The surface that the binder covers on its target, a bacterial DUF86 domain-containing protein, is built from helices and neighbouring loops, with nonpolar side chains lying among polar and charged ones. Every structure and every effect on binding described here is computed, not measured.

The target sequence: MSQDILGDQQRHLAQLLEAIQRCAWFLQQSRNKVTWPMDGEWLADHKKDVALFETLAAINERFAKLQDSLASAMRHSALLAGEPTDSFLKVLALFEKQRVIDDISDWQRCRAIRNIAAHDYATHYAQIAEHFNLLNELADMLLLTSQRLVNWSAEQLQILPASQDFSTEFDSIFI

The starting design, a three-helix minibinder of 65 residues: MSELVKFLRRLRDSNNDEAKKEWKKIEKMFDEILSSDLSDEELEKSLKEAEKLYRKLFEKVAKEQ

Predicted structure:
């Protein structure tokens, strides 16, 4: 009966912040393997390049995971700060006001791009390249939001990532 | 301070294991909604429905005082 439900909520946010740092760093490593912007004709010429398509799949997976982890972490941060959480738009508005998110419309674009991923494009390589080019541009917004949320949680809630295992790597994204 | 933070402190201090389990279940629902492929409209609707569960739990625990 040593369950500390408030402490559990705080530890959950700490775990999300650690996961955010780790996911952001791996996303950046995968992005660094590709030359941007990607040309559709070039992509078609490399359509059997297994390593390239494994990298693209990883980019897509890590982009979506990062955004999901950020959404959860922002909601938990708002909850622990005593702010409204009955609408995710209210959570987004809080963090836009706090300058953790620069523009809610970019957040909404991130959800839209990750939700229409790979199966909608089949073998239309120009469309696949445009998808990943846009996703790559929006990834910068998610990375910056990640940095700002980690800092905001430390300053406002005194909650740090659950471990520092990836903190140096995470910080290196922004140098 | 929000009523929810006060509720979490009250729940922390209680021996109500069923309410603690229910809270964790509801929190998992929120995380699942936020990680879904739902449209923004469907996401907001689902969050509002999950919030009703929080409100119900909050009222239940308050009445046990």
């Amino acid at each position: 009966m040593s369950q500390d439900i408030l402490g559990d909520q705080q530890r959950h946010l700490a775990q999300l912040l650690e996961a955010i740092q780790r996911c952001a760093w791996f996303l950046q490593q995968s992005r660094n393997k590709v030359t941007w912007p990607m040309d559709g004709e070039w992509l078609a010429d490399h359509k059997k390049d297994v390593a390239l398509f494994e990298t693209l799949a990883a980019i897509n997976e890590r982009f979506a995971k990062l955004q999901d982890s950020l959404a959860s972490a922002m909601r938990h941060s708002a909850l622990l700060a005593g702010e409204p959480t009955d609408s995710f738009l209210k959570v987004l508005a809080l963090f836009e006001k706090q300058r953790v998110i620069d523009d809610i419309s970019d957040w909404q674009r991130c959800r839209a791009i990750r939700n229409i991923a790979a199966h909608d494009y089949a073998t239309h390589y120009a469309q696949i390249a445009e998808h990943f080019n846009l996703l790559n541009e929006l990834a910068d917004m998610l990375l910056l939001t990640s940095q700002r949320l980690v800092n905001w949680s430390a300053e406002q809630l005194q909650i740090l990532p659950a471990s520092q295992d990836f903190s140096t790597e995470f910080d290196s994204i922004f140098i | 301070m929000s009523e929810l933070v006060k509720f979490l402190r009250r729940l922390r201090d209680s021996n109500n294991d069923e309410a603690k389990k229910e809270w964790k279940k509801i929190e998992k629902m929120f995380d699942e909604i936020l990680s879904s492929d739902l449209s923004d409209e469907e996401l907001e609707k689902s969050l509002k429905e999950a919030e009703k569960l929080y409100r119900k739990l909050f009222e239940k625990v308050a009445k046990e005082q």

Each design adds substitutions to the best binder so far, called the baseline, and is compared with it. The starting design has no reliable placement on the target, so its residues have no assignable contacts.

What does Glu44Pro, in the binder's third helix, do to the interaction? The modelled interaction gets weaker, and the substitution is dropped. Neither version docks convincingly, but proline lacks the backbone NH that a helix uses for hydrogen bonding, so it may distort the fold.

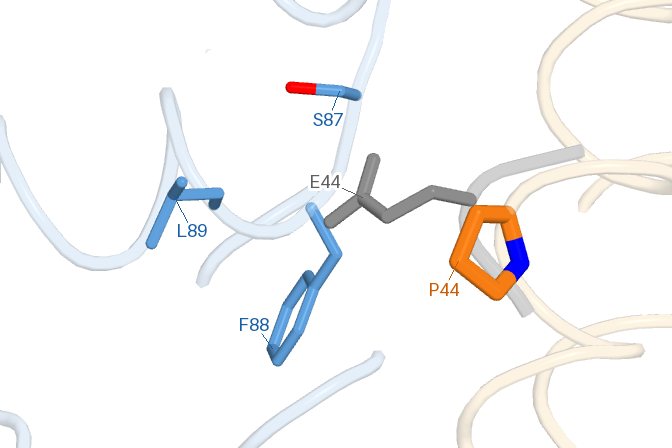
Glu44Pro is shown with the old side chain in gray, the new one in orange, and target Ser87, Phe88 and Leu89 in blue. Throughout, dashed lines are the polar contacts of just the one model drawn; only those that persist from model to model count as bonds in the text.

How does Ser2Leu/Asp31Asn fare, changing the opening loop and the second helix? The pair is predicted to be harmful, so the baseline stays. It removes a hydroxyl and a negative charge, but with the placement still uncertain, neither loss can be tied to the result.

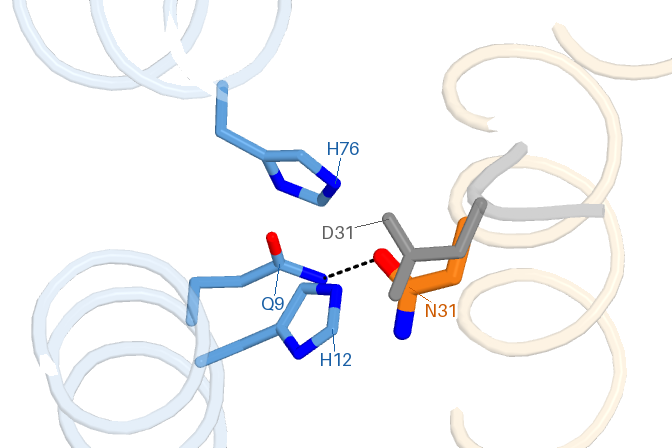
Asp31Asn appears with target Gln9, His12 and His76, the old binder overlaid on the new pose.

Trp23Gln/Asp37Thr/Leu47Val alters the second helix, the following loop and the third helix. What is the effect? This design is expected to be a weaker binder and is set aside. There are no dependable contacts to consult, though shrinking two large nonpolar side chains could loosen the helical bundle.

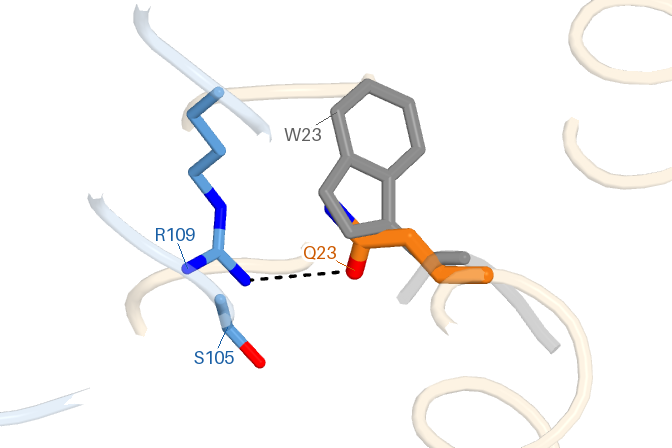
Trp23Gln is drawn with target Ser105 and Arg109, the old binder superimposed on the new pose.

What happens with Asp17Glu/Lys20Arg/Ser36Tyr, which preserves two charges in the second helix and puts an aromatic ring in the next loop? The combination is expected to hurt and is not kept. The binder finds no definite position, which leaves the cause open.

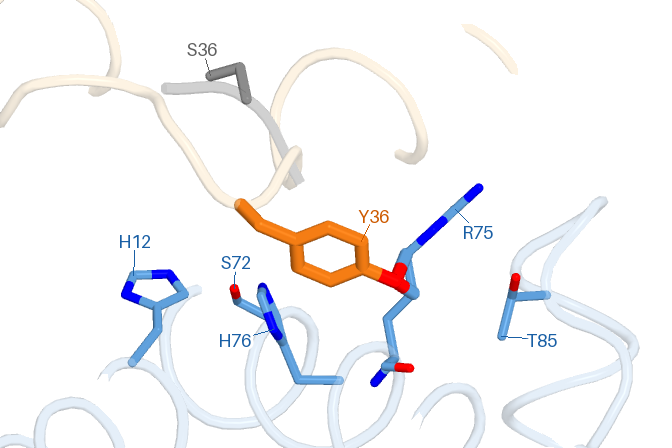
With the old binder laid over the new pose, Ser36Tyr is shown alongside target His12, Ser72, Arg75, His76 and Thr85.

Lys24Phe/Leu43Asp/Leu47Tyr brings two aromatic rings and an acid into the second and third helices. How does it compare? It is predicted to be tolerated, with no real gain, and the baseline stands. Its placement is unresolved, and the substitutions could be individually neutral or could offset one another.

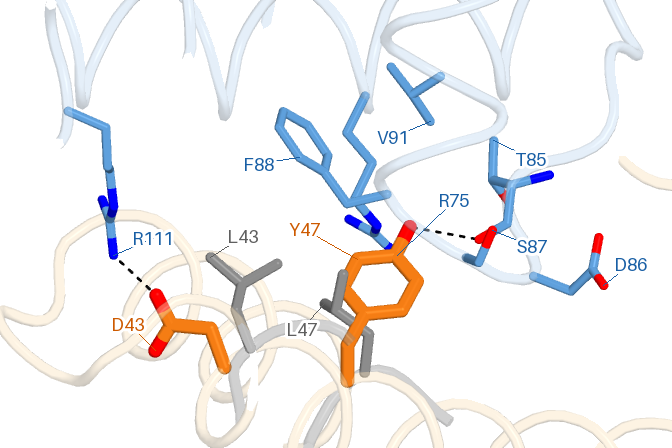
Leu47Tyr and Leu43Asp appear with target Arg75, Thr85, Asp86, Ser87, Phe88, Val91 and Arg111.

What follows from Glu27Ser/Leu38Met/Glu51Ile, which removes two helical acids and exchanges a loop leucine for methionine? A weaker modelled interaction follows, and all three are discarded. Serine and isoleucine favor helices less than glutamate does, a possible cost, but no trustworthy contacts explain the change.

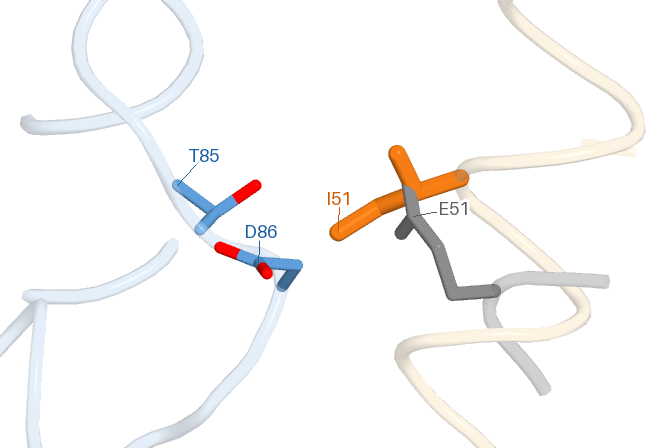
Glu51Ile is shown with target Thr85 and Asp86.

How does the third helix take Leu43Met on its own? The substitution is predicted to be harmless, but it brings no advantage or settled pose and is not adopted. Since the design with aspartate here also changes little, the starting binder seems fairly indifferent to this side chain.

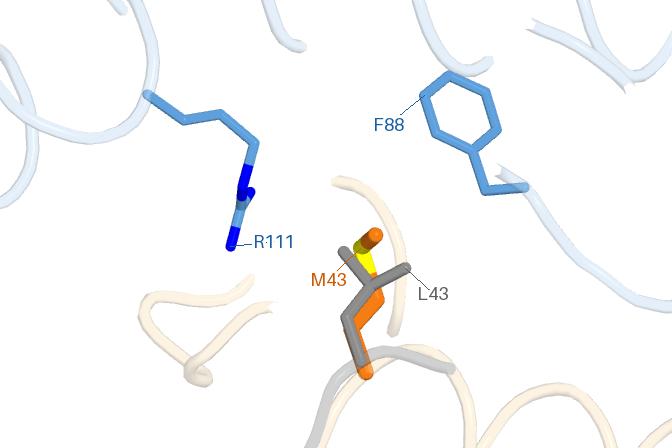
Leu43Met is drawn with target Phe88 and Arg111.

Ser2Tyr/Glu27Asp/Glu44Asp enlarges a residue in the opening loop and shortens two helical acids. What does the prediction say? The set is predicted to be damaging, leaving the baseline in place. Aspartate keeps the charge but forms helices less readily, which may matter, although the binding geometry is too uncertain to tell.

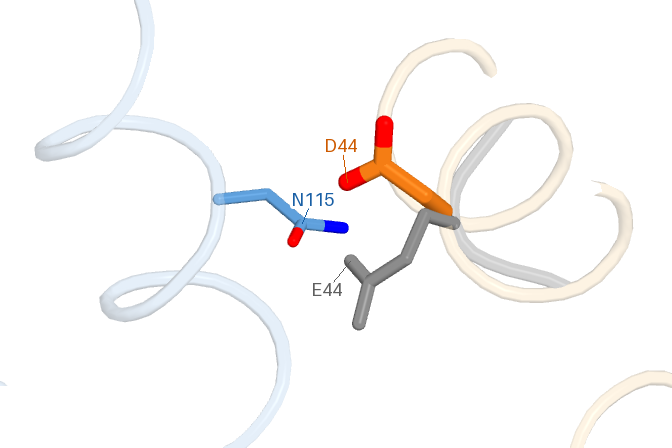
Glu44Asp appears with target Asn115, the old binder overlaid on the new pose.

What about Lys24His/Leu38Glu, in the second helix and the loop after it? The modelled interaction weakens, and neither substitution is carried forward. Both make the binder's net charge more negative, but without a credible pose the reason is unknown.

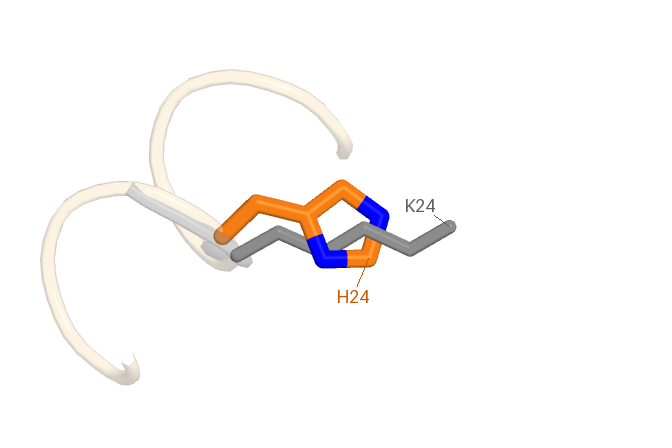
Lys24His is shown with the old binder laid over the new pose and no target residue near enough to draw.

Arg9Phe/Glu27Ile/Leu34His makes two charged positions nonpolar and one nonpolar position polar, across the first two helices. Where does that leave the design? It is expected to bind more weakly, so the baseline holds. Exposing greasy side chains or losing leucine packing could be responsible, but the binder again cannot be placed reliably.

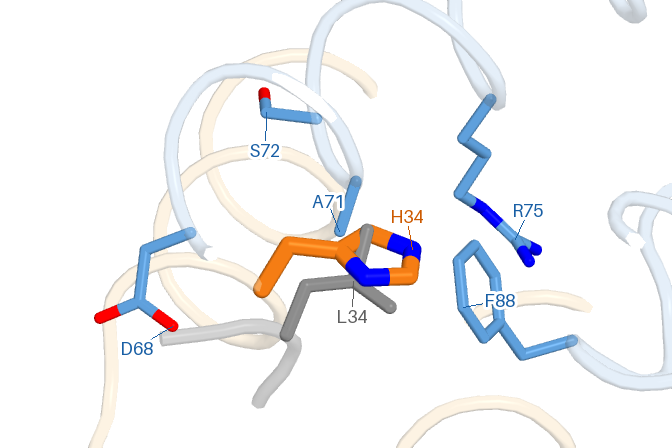
Leu34His is drawn with target Asp68, Ala71, Ser72, Arg75 and Phe88.

How does the same isoleucine do in different company, as Glu27Ile/Ser35Ala/Tyr54Gln in the second and third helices? The modelled interaction stays about the same, still without a firm pose, and the design is not kept. This hints that the other two substitutions hurt the previous design, though compensation here is also possible.

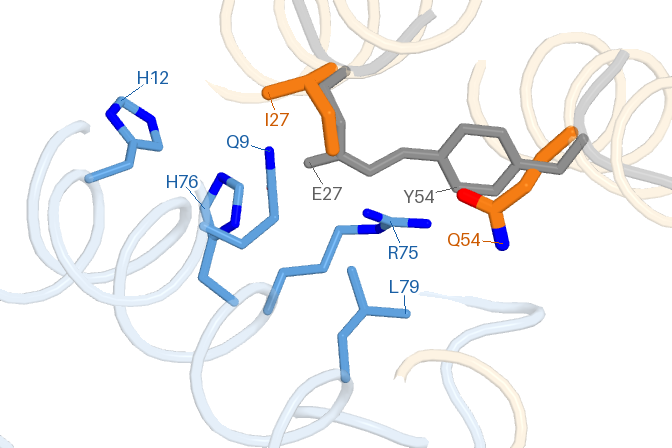
Glu27Ile and Tyr54Gln appear with target Gln9, His12, Arg75, His76 and Leu79.

What comes of Leu11Gln/Phe30Tyr/Glu44Pro, with one substitution in each helix? The trio is predicted to be harmful and is dropped. No contacts can be trusted, but the proline is a reasonable suspect because it is unfavorable on its own.

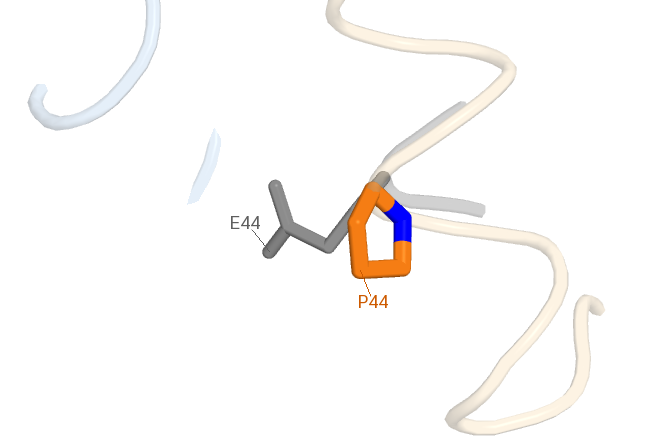
Glu44Pro is shown with the old binder superimposed on the new pose and no target residue within drawing range.

Val5Ile/Ser35Asn slightly enlarges a nonpolar residue in the first helix and a polar one at the end of the second. What is the result? The modelled interaction gets far stronger, and this design becomes the baseline. The binder now has a definite position. Its Ile5 rests against target Leu80 and Gly82, while its Asn35 touches target Asp68 and hydrogen-bonds to Ser72. A nonpolar contact and a polar one at separate sites plausibly fix the orientation, but neither substitution can claim the gain alone.

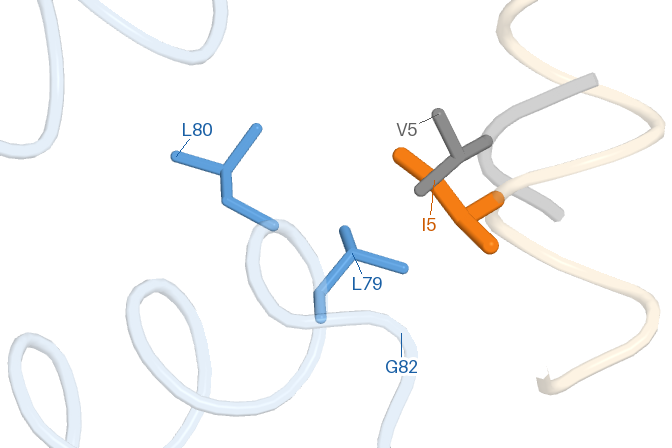
Val5Ile is drawn with target Leu79, Leu80 and Gly82.

What does Asn35Ala do, replacing the side chain that meets target Asp68 and bonds to Ser72? It is expected to hurt greatly, so the baseline keeps its asparagine. Alanine still touches Asp68 but cannot make the hydrogen bond. Farther away, binder Ile5 loses contact with target Gly82, and binder Leu8 with target Leu6. In this background, the bond to Ser72 may help seat the whole binder.

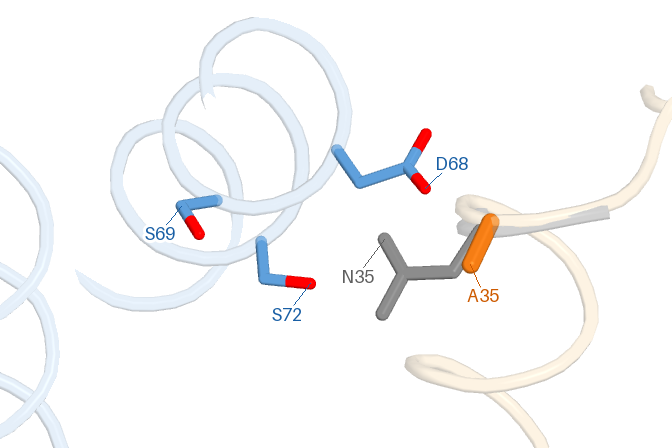
Asn35Ala appears with target Asp68, Ser69 and Ser72.

Binder Trp23, in the second helix, lies against target Ile5 and hydrogen-bonds to target Gln9. How does Trp23Phe fare? It is predicted to be advantageous and joins the baseline. Phenylalanine gives up the hydrogen bond but packs against both target residues, and binder Lys24 gains a contact with target Asp8. The smaller ring probably fits better while preserving an aromatic surface, which the glutamine tried earlier lacks.

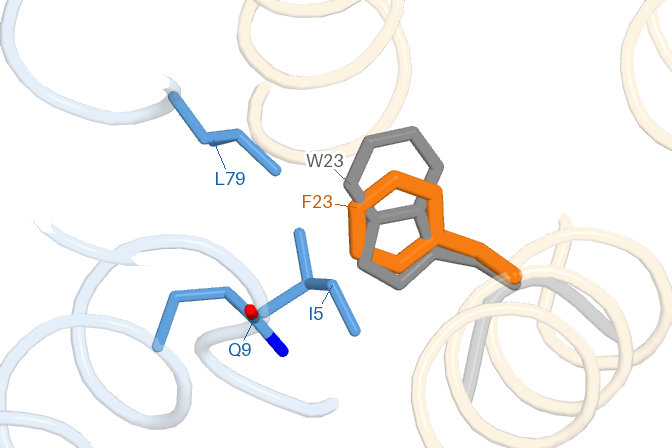
Trp23Phe is shown with target Ile5, Gln9 and Leu79.

In the first helix, binder Leu11 only grazes target Ile5. In the second, Lys20 touches that same residue and hydrogen-bonds to the backbone of target Gln3, while Glu27 forms a salt bridge with target Arg75. What is the effect of Leu11Ile/Lys20Leu/Glu27Asp? The design is expected to be a much weaker binder, and the baseline is unchanged.

Binder Ile11 and Leu20 both pack against target Ile5, and Leu20 touches target Gln3 without the hydrogen bond. Binder Asp27 keeps the salt bridge, adds a bond from its backbone to Arg75 and bonds to target Gln9, while binder Asp31 also pairs with Arg75. However, the backbone hydrogen bond between binder Ser2 and target Gly82 gives way to simple contact, binder Ile5 leaves Gly82, and binder Arg12 leaves target Leu6. The lost backbone bonds and a looser first helix may outweigh the additions, though no single substitution can be blamed.

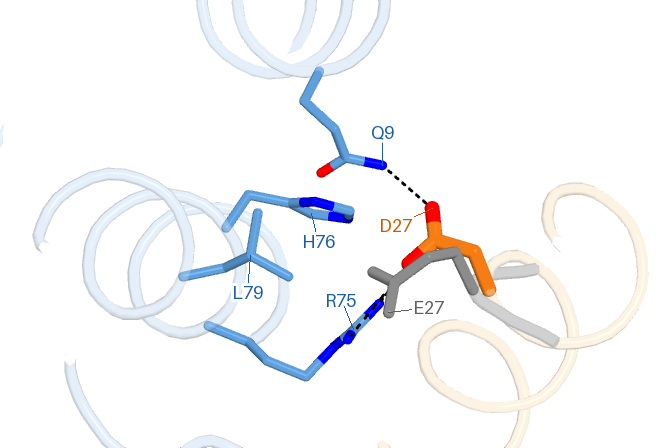
Glu27Asp is drawn with target Gln9, Arg75, His76 and Leu79.

Binder Arg12, in the first helix, touches target Leu6. Binder Asn35 meets target Asp68 and bonds to Ser72, and binder Leu47, in the third helix, rests on target Phe88. What happens with Arg12Asn/Asn35Ala/Leu47Tyr? Together they are predicted to be helpful, and all three are carried forward.

Binder Asn12 nestles against target Asp4, Ile5 and Leu6, hydrogen-bonding to Asp4 and to the backbone of the other two. Binder Tyr47 keeps the Phe88 contact, spreads over target Arg75, Thr85, Asp86 and Ser87, and bonds to Arg75 and the Thr85 backbone. Ala35 again retains only the Asp68 contact. Elsewhere, binder Leu43 reaches target Phe88, binder Lys24 stops packing against target Asp8, and binder Glu44 loses its contact and hydrogen bond with target Ser87. Since Asn35Ala alone is predicted to be very damaging in an earlier baseline, the gain probably comes from Asn12, Tyr47 or both, whose bonds may make the one to Ser72 dispensable.

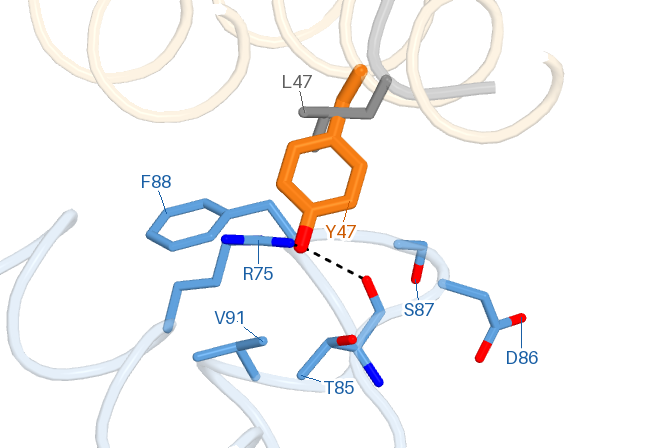
Leu47Tyr appears with target Arg75, Thr85, Asp86, Ser87, Phe88 and Val91.

This last design is the best overall, differing from the start by Val5Ile/Arg12Asn/Trp23Phe/Ser35Ala/Leu47Tyr. Its interface is predicted with confidence, and it is expected to be a far stronger binder than the starting design.

Its sequence: MSELIKFLRRLNDSNNDEAKKEFKKIEKMFDEILASDLSDEELEKSYKEAEKLYRKLFEKVAKEQ

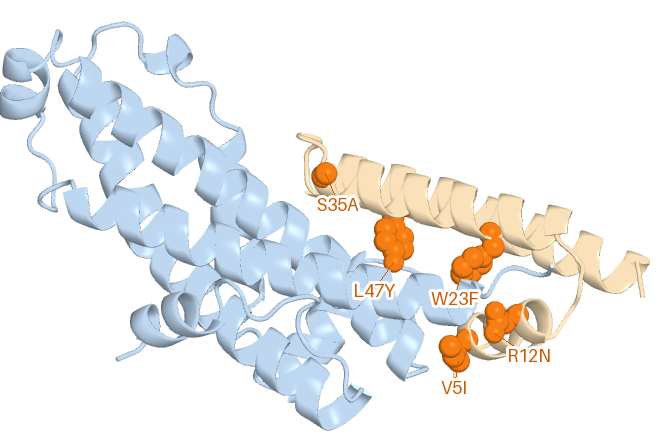
The whole final complex is shown with the target in pale blue, the binder in pale orange and the side chains that differ from the start as orange spheres.

The predictions favor a binder that surrounds target Ile5 and Leu6 with nonpolar side chains, here Leu8, Leu11 and Phe23, with phenylalanine preferred to tryptophan. Beside these, the best design uses a short amide at position 12 and a lysine at 20 to bond to the target's backbone. Binder Ser2 and Ile5 hold target Gly82 through a backbone bond and nonpolar packing. Around target Arg75 and Phe88, the favored arrangement combines an acid at binder position 27, nonpolar residues at 30, 34 and 43, and a tyrosine at 47 that both packs and hydrogen-bonds. Binder Asp37 and Asp40 pair with target Arg114 and Arg111, respectively. Most of these roles are read from the modelled complex and are not tested singly.

The predictions argue against proline at position 44 in the third helix, and against combinations that trade away backbone hydrogen bonds and first-helix contacts. They also favor keeping a partner for target Ser72 at binder position 35 unless the design gains anchors elsewhere.